Scientist: What is the target here, and where does the binder sit on it?

Colleague: The target is a spore coat protein U domain-containing protein, and the sequence may be just one domain of it. The binder is a 65-residue minibinder. Its site mixes strand residues, among them the target's N77, S79, K81, T114 and W135 to A137, with loop residues such as R115 to T118 and P129 to L131. So it offers nonpolar patches, polar groups and two positive charges, K81 and R115.

Scientist: These are the two starting sequences.
Target: MNKMTQTALAALVLGACSTAIYAGDEDRGGQPSGPSGCSVDCEGKIDIELKVDPHCELQVLTPKIVLEDKAGGDTKNGSFKVGANATYKIELSTANNSNLKMGANSIPITIKTTRGGTVIPMGVTPNQPYLLGGWTAYNVEVKSPEVGVTKPVGTYTEQYRIKVSF
Starting binder: MKIYIEKETIDGEDYILIHALDDVSQKDLKKLFKFAEKLSKAEGTDNVDIQLKDGIENKDGVELN

Folding the sequences together gives this model.
Amino acid sequence: MNKMTQTALAALVLGACSTAIYAGDEDRGGQPSGPSGCSVDCEGKIDIELKVDPHCELQVLTPKIVLEDKAGGDTKNGSFKVGANATYKIELSTANNSNLKMGANSIPITIKTTRGGTVIPMGVTPNQPYLLGGWTAYNVEVKSPEVGVTKPVGTYTEQYRIKVSF
Amino acid sequence: MKIYIEKETIDGEDYILIHALDDVSQKDLKKLFKFAEKLSKAEGTDNVDIQLKDGIENKDGVELN
Repeated sequence: MNKMTQTALAALVLGACSTAIYAGDEDRGGQPSGPSGCSVDCEGKIDIELKVDPHCELQVLTPKIVLEDKAGGDTKNGSFKVGANATYKIELSTANNSNLKMGANSIPITIKTTRGGTVIPMGVTPNQPYLLGGWTAYNVEVKSPEVGVTKPVGTYTEQYRIKVSF
Repeated sequence: MKIYIEKETIDGEDYILIHALDDVSQKDLKKLFKFAEKLSKAEGTDNVDIQLKDGIENKDGVELN
């Protein structure tokens, strides 16, 4: 019995709010409009658009890592950060295949890049998550061997390269 | 250095975000990366990111020494 009330209330009771007396409806005679559309509505629109393109920024926080010739070798760390407004990719590479070079002389090094707990391999990585308004930090760990008297005196160099793309 | 830590799901994966609320030195970054490693092991996830300046500015943080 109560179920039928829902439908009937919607149909029947709404009539009561527009009640009969409706002396409020007395103004039915209304004034006629003039023959030439005196109440014409004119409407228009202006479409407003702003396009936001993919954008990334890279900051190298440690522009130079200086390794020392120590017994047992050396370990140093550097970092960079990436800001982006879309999921991005990182390509990591080195100029000398992870070797410090001075002419024909070479010292092999190990380079390990991490983002938090995730190891970022050399080459092009899978898509990296982004956070709007945030800068994600990456750590670069460089390990060198003990050199001692095994290499000629001089300055040995390598270049670690970072490319951020979409 | 003052930090703020939150969890966020990105593309169906859970992340722990460590926000540095101030500019950080290289020494502070070293501490942050060590902290992130410890947190990754404790939580059993590699999805522990460090977010540097330009993060959430009005968050209350905690001091990391």
How does the binder hold on at the outset?

Colleague: Its strand 3 does much of the work. Binder I50 and L52 pair backbone to backbone with the target's A137 and W135, Q51 hydrogen-bonds to T136 and to the backbone of W135, and D49 forms a salt bridge with R115. I10, Y15 and L17 cover P129 and L131, while F33 on helix 1 lies against A137 to N139. Structures and effects alike are computed, not measured: every effect reported here rests on how a structure prediction model scores the interface. The starting design is the first incumbent, and each step is compared with the incumbent of the moment.

Scientist: The first edit is Q51L, in the middle of strand 3. What does it do?

Colleague: It is predicted to weaken binding, so the incumbent stays. Q51 touches the target's L131 and T136 and hydrogen-bonds to T136 and the backbone of W135. The model gives L51 no reliable placement. A likely reason is that leucine's nonpolar side chain cannot replace those hydrogen bonds.

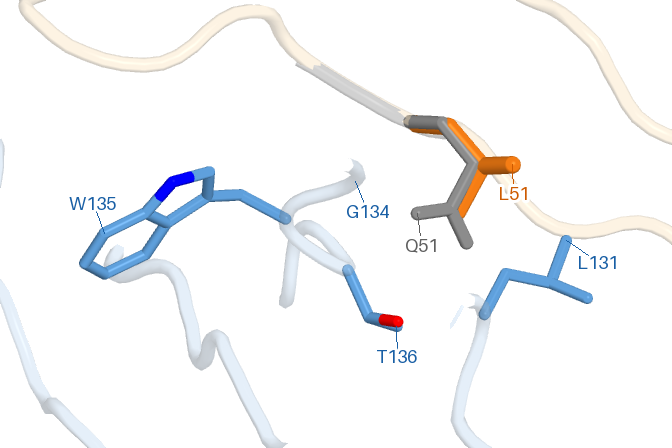
Close-up of Q51L, with the old side chain in gray, the new one in orange and target residues L131, G134, W135 and T136 in blue. Here and below, any dashes link polar atoms that lie close in one sampled model; the description keeps to bonds found in a majority of the models.

Scientist: What if Q51L comes together with K34S, on helix 1?

Colleague: The pair is computed to be unfavorable, and the incumbent stands. K34 has no lasting contact with the target to lose, whereas Q51 again gives up its polar contacts with W135 and T136. That fits the same inference about leucine, though this pairing cannot separate the two edits.

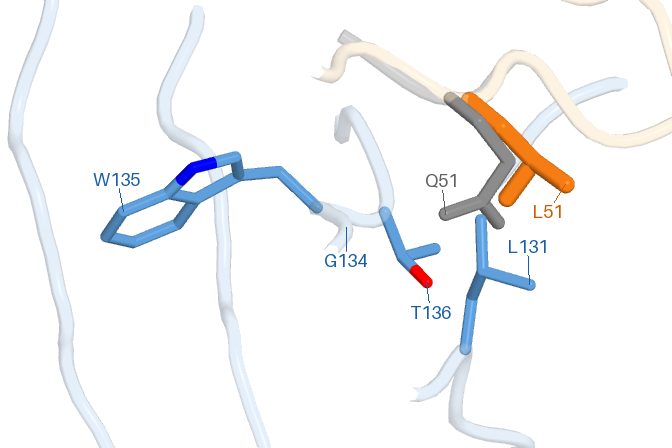
Close-up of Q51L from the paired edit, with target residues L131, G134, W135 and T136.

Scientist: Next is K53A, near the end of strand 3.

Colleague: Predicted binding is essentially unchanged, and the edit is not carried forward. K53 only grazes the target's W135, and A53 touches nothing consistently. Elsewhere, D11 gains a hydrogen bond to T87 and A36 reaches G116, while D46 loses G117 and Q51 loses its bond to the W135 backbone. With so little contact at 53, shortening the side chain probably costs little.

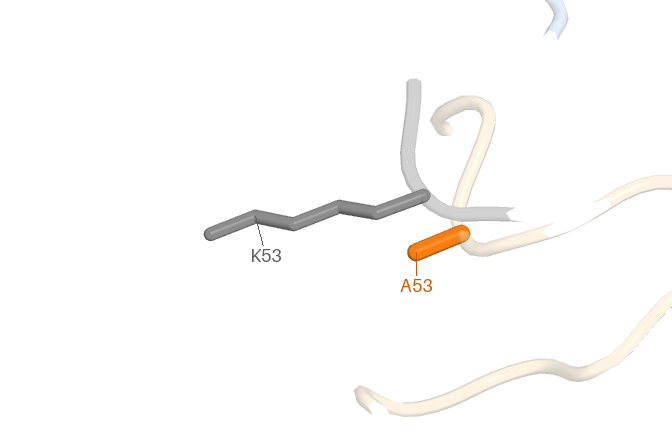
Close-up of K53A; no target residue is close enough to be drawn.

Scientist: And D49Y, at the start of strand 3?

Colleague: Predicted binding is weaker, so D49 stays. It sits against the target's R115 and pairs its negative charge with that positive one. Tyrosine cannot form the salt bridge and is also much bulkier. Either could be the trouble, and the contacts do not say which, because Y49 has no dependable pose.

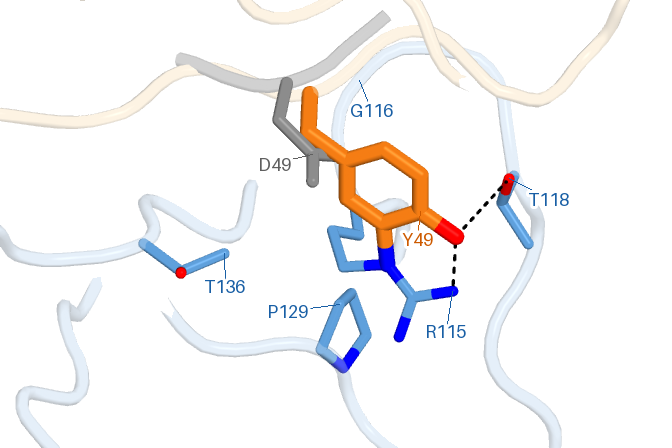
Close-up of D49Y, with target residues R115, G116, T118, P129 and T136.

Scientist: Now two loop edits at once, D22N and I56K.

Colleague: Together they make no real difference to predicted binding, and neither is kept. D22 and I56 have no steady contact with the target, and nor do N22 and K56. That is consistent with the flat result, although two opposing effects could also cancel.

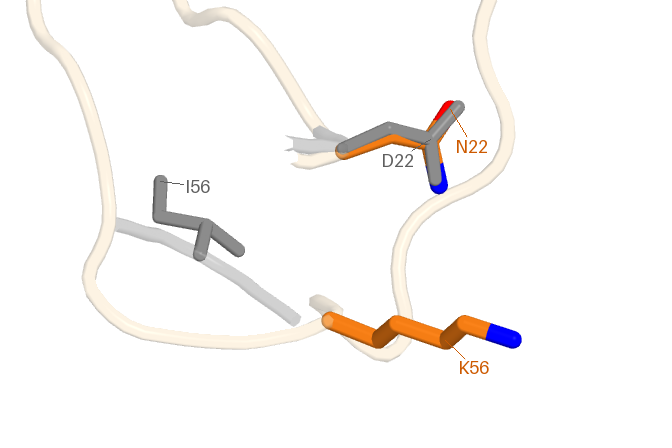
Close-up of D22N and I56K, with the old binder laid onto the new pose; no target residue is close enough to be drawn.

Scientist: How about F33E on helix 1 with L52G on strand 3?

Colleague: This pair is predicted to bind more weakly, and the incumbent remains. F33 lies against the target's A137, Y138 and N139. L52 covers K81 and A137 and pairs through its backbone with W135. Neither replacement is placed with confidence. Both edits remove a large nonpolar side chain, which probably costs contact, but the blame cannot be divided between them.

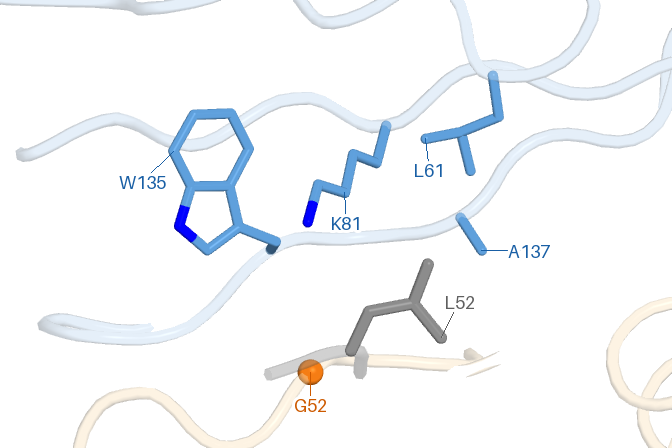
Close-up of L52G, with the variant laid onto the earlier design's pose and target residues L61, K81, W135 and A137.

Scientist: Back to position 51, this time with Q51R.

Colleague: It is computed to be unfavorable, so Q51 stays. Arginine is polar, as glutamine is, yet the hydrogen bonds to the target's T136 and the W135 backbone are not reliably replaced. Arginine is longer and positively charged, and one or both of those traits may suit this spot poorly.

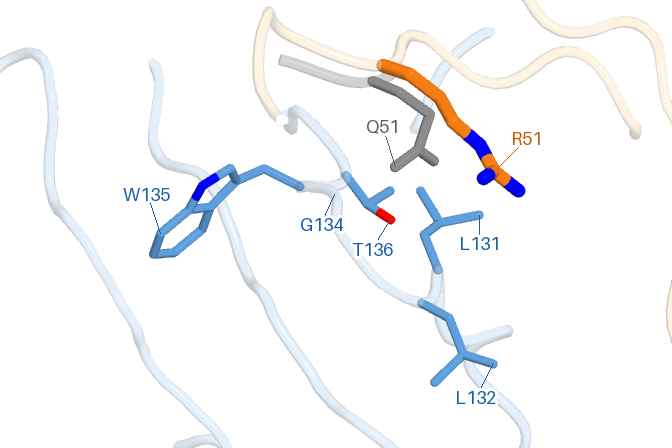
Close-up of Q51R, with target residues L131, L132, G134, W135 and T136.

Scientist: Then K30I on helix 1, together with K53L on strand 3?

Colleague: Predicted binding holds level, and the incumbent is kept. I30 now rests against the target's N77, which K30 only grazes, and L53 lightly meets L131 and G133. Q26 also picks up N77 and G78, and F33 reaches G116. Against that, D54 loses W135, and Q51 loses its bond to the W135 backbone. The gains and losses may roughly balance.

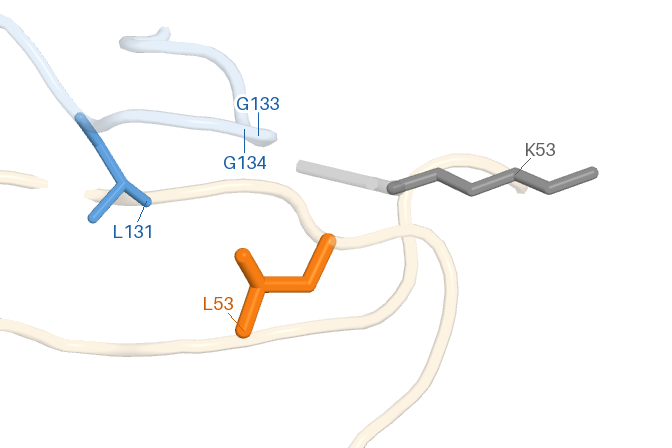
Close-up of K53L, with target residues L131, G133 and G134.

Scientist: Next, S40A at the end of helix 1 with D49V on strand 3.

Colleague: The pair is predicted to bind more tightly, and both edits are carried forward in a new incumbent. A40 brushes the target's G117 just as S40 does. V49 gives up the salt bridge with R115 but lies against both R115 and P129, so a nonpolar side chain may suit this spot. D22 also gains a salt bridge with K81 and a hydrogen bond to W135, while L17 loses L131. The two edits cannot be credited separately.

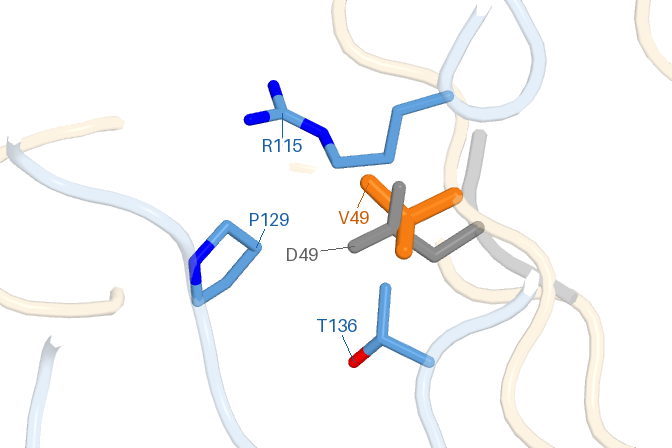
Close-up of D49V, with target residues R115, P129 and T136.

Scientist: On that design, what does N47V do, in the loop before strand 3?

Colleague: It is predicted to weaken binding and is dropped. N47 has only slight contact with the target's R115 and T118, and V47 is not placed reliably. Valine lacks asparagine's polar group, which may matter beside these polar neighbors, but such thin contacts make that a tentative reading.

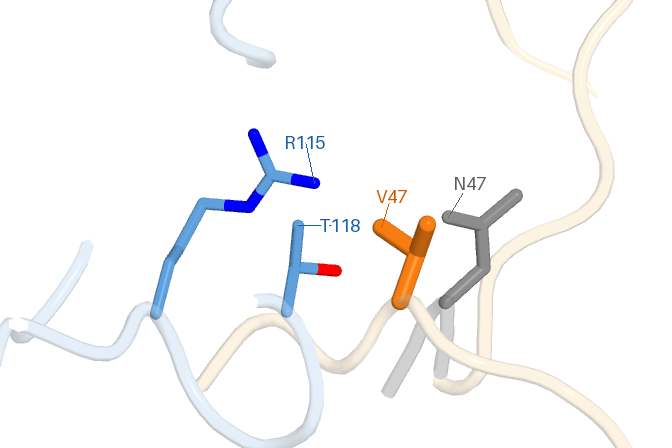
Close-up of N47V, with the variant laid onto the earlier design's pose and target residues R115 and T118.

Scientist: Three edits now: Q26V and A40T on helix 1, and I50K on strand 3.

Colleague: Predicted binding is much weaker, and none of them is kept. Q26 hydrogen-bonds to the target's T62 and the backbone of L61, which valine's side chain cannot do. I50 rests against A137, where a charged lysine is probably a poor match. A40 merely brushes G117. The share of each edit is unknown.

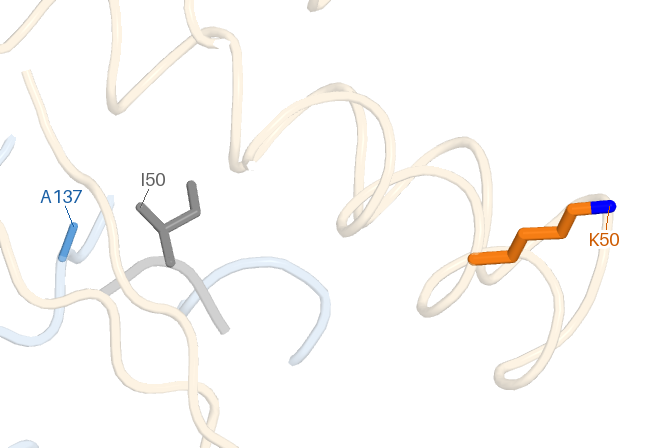
Close-up of I50K, with the variant laid onto the earlier design's pose and target residue A137.

Scientist: What about D22N alone, in the loop before helix 1?

Colleague: It is computed to be favorable and joins the incumbent. D22 has a salt bridge with the target's K81 and a hydrogen bond to W135, whereas N22 keeps only a hydrogen bond to K81. On paper that is less contact, so the contacts do not explain the gain.

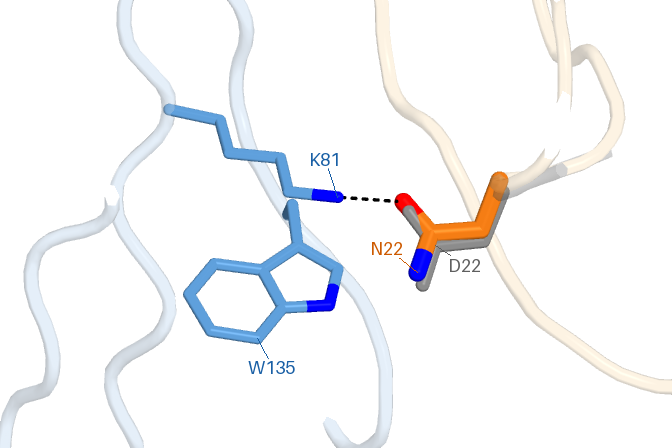
Close-up of D22N, with target residues K81 and W135.

Scientist: And I56K alone, in the loop after strand 3?

Colleague: This one is predicted to weaken binding greatly, so I56 stays. Neither I56 nor K56 has a steady contact with the target. N22 loses its hydrogen bond to K81, while V49 and Q51 gain contact with T136. Those shifts do not account for so large a drop.

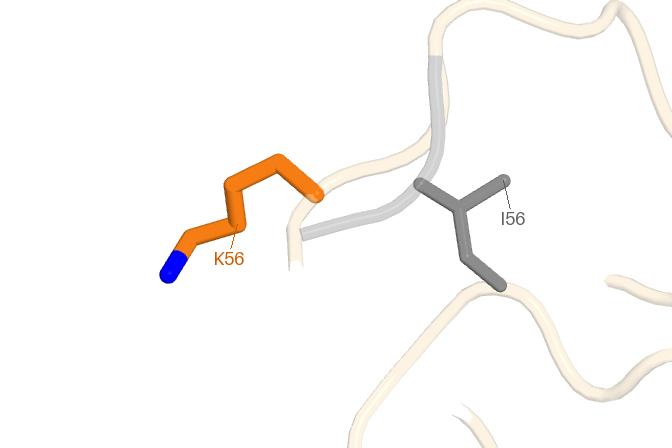
Close-up of I56K, with the old binder laid onto the new pose; no target residue is close enough to be drawn.

Scientist: Next come D14E and H19L on strand 2, with V49L on strand 3.

Colleague: Predicted binding is stronger, and all three are carried forward. L49 lies against the target's R115 and P129, where V49 in the incumbent meets only R115. Leucine's larger nonpolar side chain may help there. I10 now covers P129 and L131, and L17 regains L131, though K53 loses it. Positions 14 and 19 have no steady contact after the change, and no single edit can claim the gain.

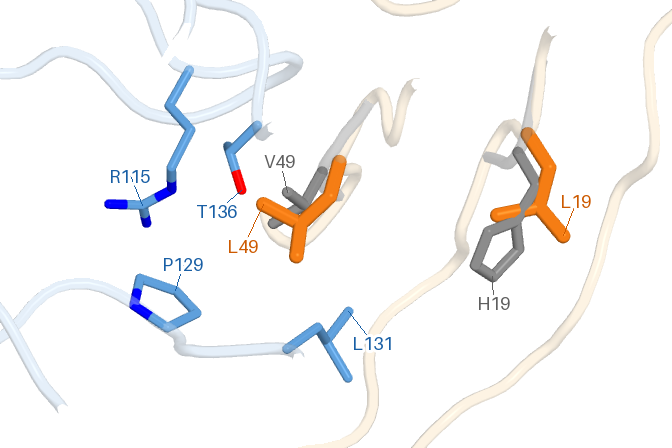
Close-up of H19L and V49L, with target residues R115, P129, L131 and T136.

Scientist: Then F33Q, on helix 1.

Colleague: The edit is predicted to strengthen binding, and it becomes part of the incumbent. F33 lies against the target's S79, A137, Y138 and N139. Q33 keeps N139 and adds hydrogen bonds to T114 and the backbone of G116. Glutamine can make those bonds and phenylalanine cannot, which is a plausible reason. Nearby, Q26 meets G78 and K30 meets N77.

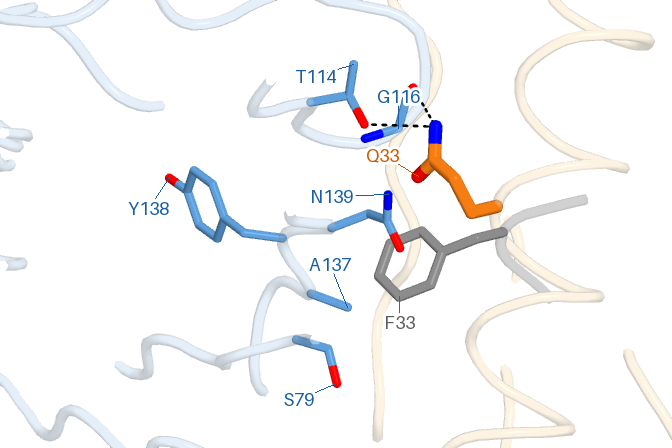
Close-up of F33Q, with target residues S79, T114, G116, A137, Y138 and N139.

Scientist: What does A40Y do, at the end of the same helix?

Colleague: It is computed to be strongly unfavorable, and A40 stays. Y40 actually touches the target's G117 more than A40 does, and N22 and L29 gain contacts with K81 and L61, while K30 loses N77. More contact does not mean tighter predicted binding here; tyrosine's bulk may be the problem.

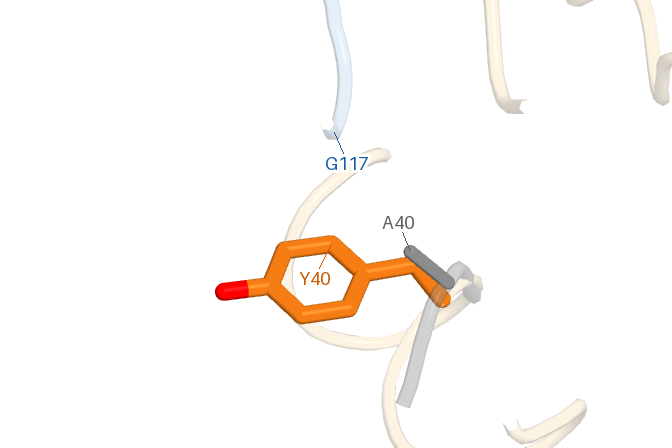
Close-up of A40Y, with target residue G117.

Scientist: And D11N, in the loop between strands 1 and 2?

Colleague: Predicted binding stays about where it is, and the incumbent is unchanged. D11 and N11 both just graze the target's T87. Removing the charge probably matters little where contact is so slight.

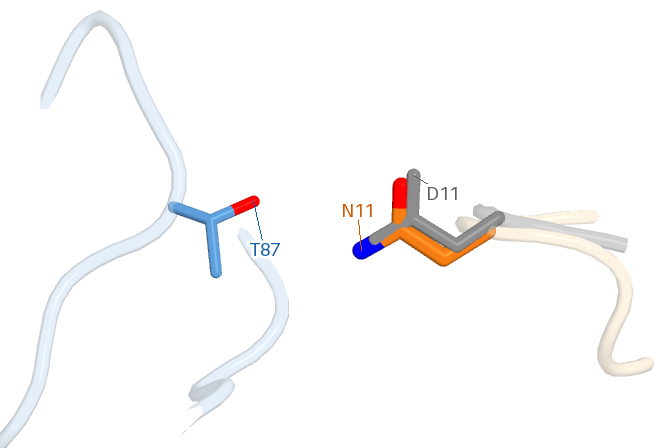
Close-up of D11N, with target residue T87.

Scientist: Those are all the edits. Which design comes out on top?

Colleague: The incumbent after F33Q. It carries D14E, H19L, D22N, F33Q, S40A and D49L, and is predicted to bind much more tightly than the starting design.
Final binder: MKIYIEKETIDGEEYILILALNDVSQKDLKKLQKFAEKLAKAEGTDNVLIQLKDGIENKDGVELN

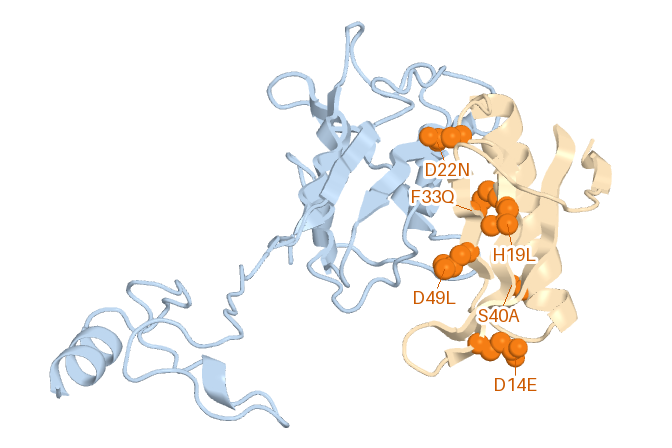
The whole final complex, with the target in pale blue, the binder in pale orange and the side chains that differ from the start as orange spheres.

Scientist: So what does this target want from a binder?

Colleague: The predictions favor a strand 3 that pairs with the target's G117, W135 and A137 through the backbone of V48, I50 and L52. Position 51 wants glutamine, whose side chain bonds to T136; leucine and arginine are both predicted to be weaker there. Position 49, beside R115 and P129, seems to suit a mid-sized nonpolar side chain, though valine and leucine each arrive with other edits. Tyrosine alone is unfavorable there.

On strands 1 and 2, nonpolar I10 and L17, along with Y15, cover P129 and L131. On helix 1, glutamine at 33 is favored on its own evidence, reaching T114 and G116. Q26 bonds to T62 and S79, and its loss features only in a mixed set of edits. Position 40 is best kept small: tyrosine is strongly unfavorable, and threonine appears only in that same poor set.

In the loops, N22 is favored near K81 and N47 is better left alone. I56 also deserves caution: lysine there is strongly unfavorable in the later design but shows no net effect alongside D22N at the start, and the contacts explain neither result. Positions 11 and 53 look tolerant of the changes tried. Whether any of these designs really binds remains unknown.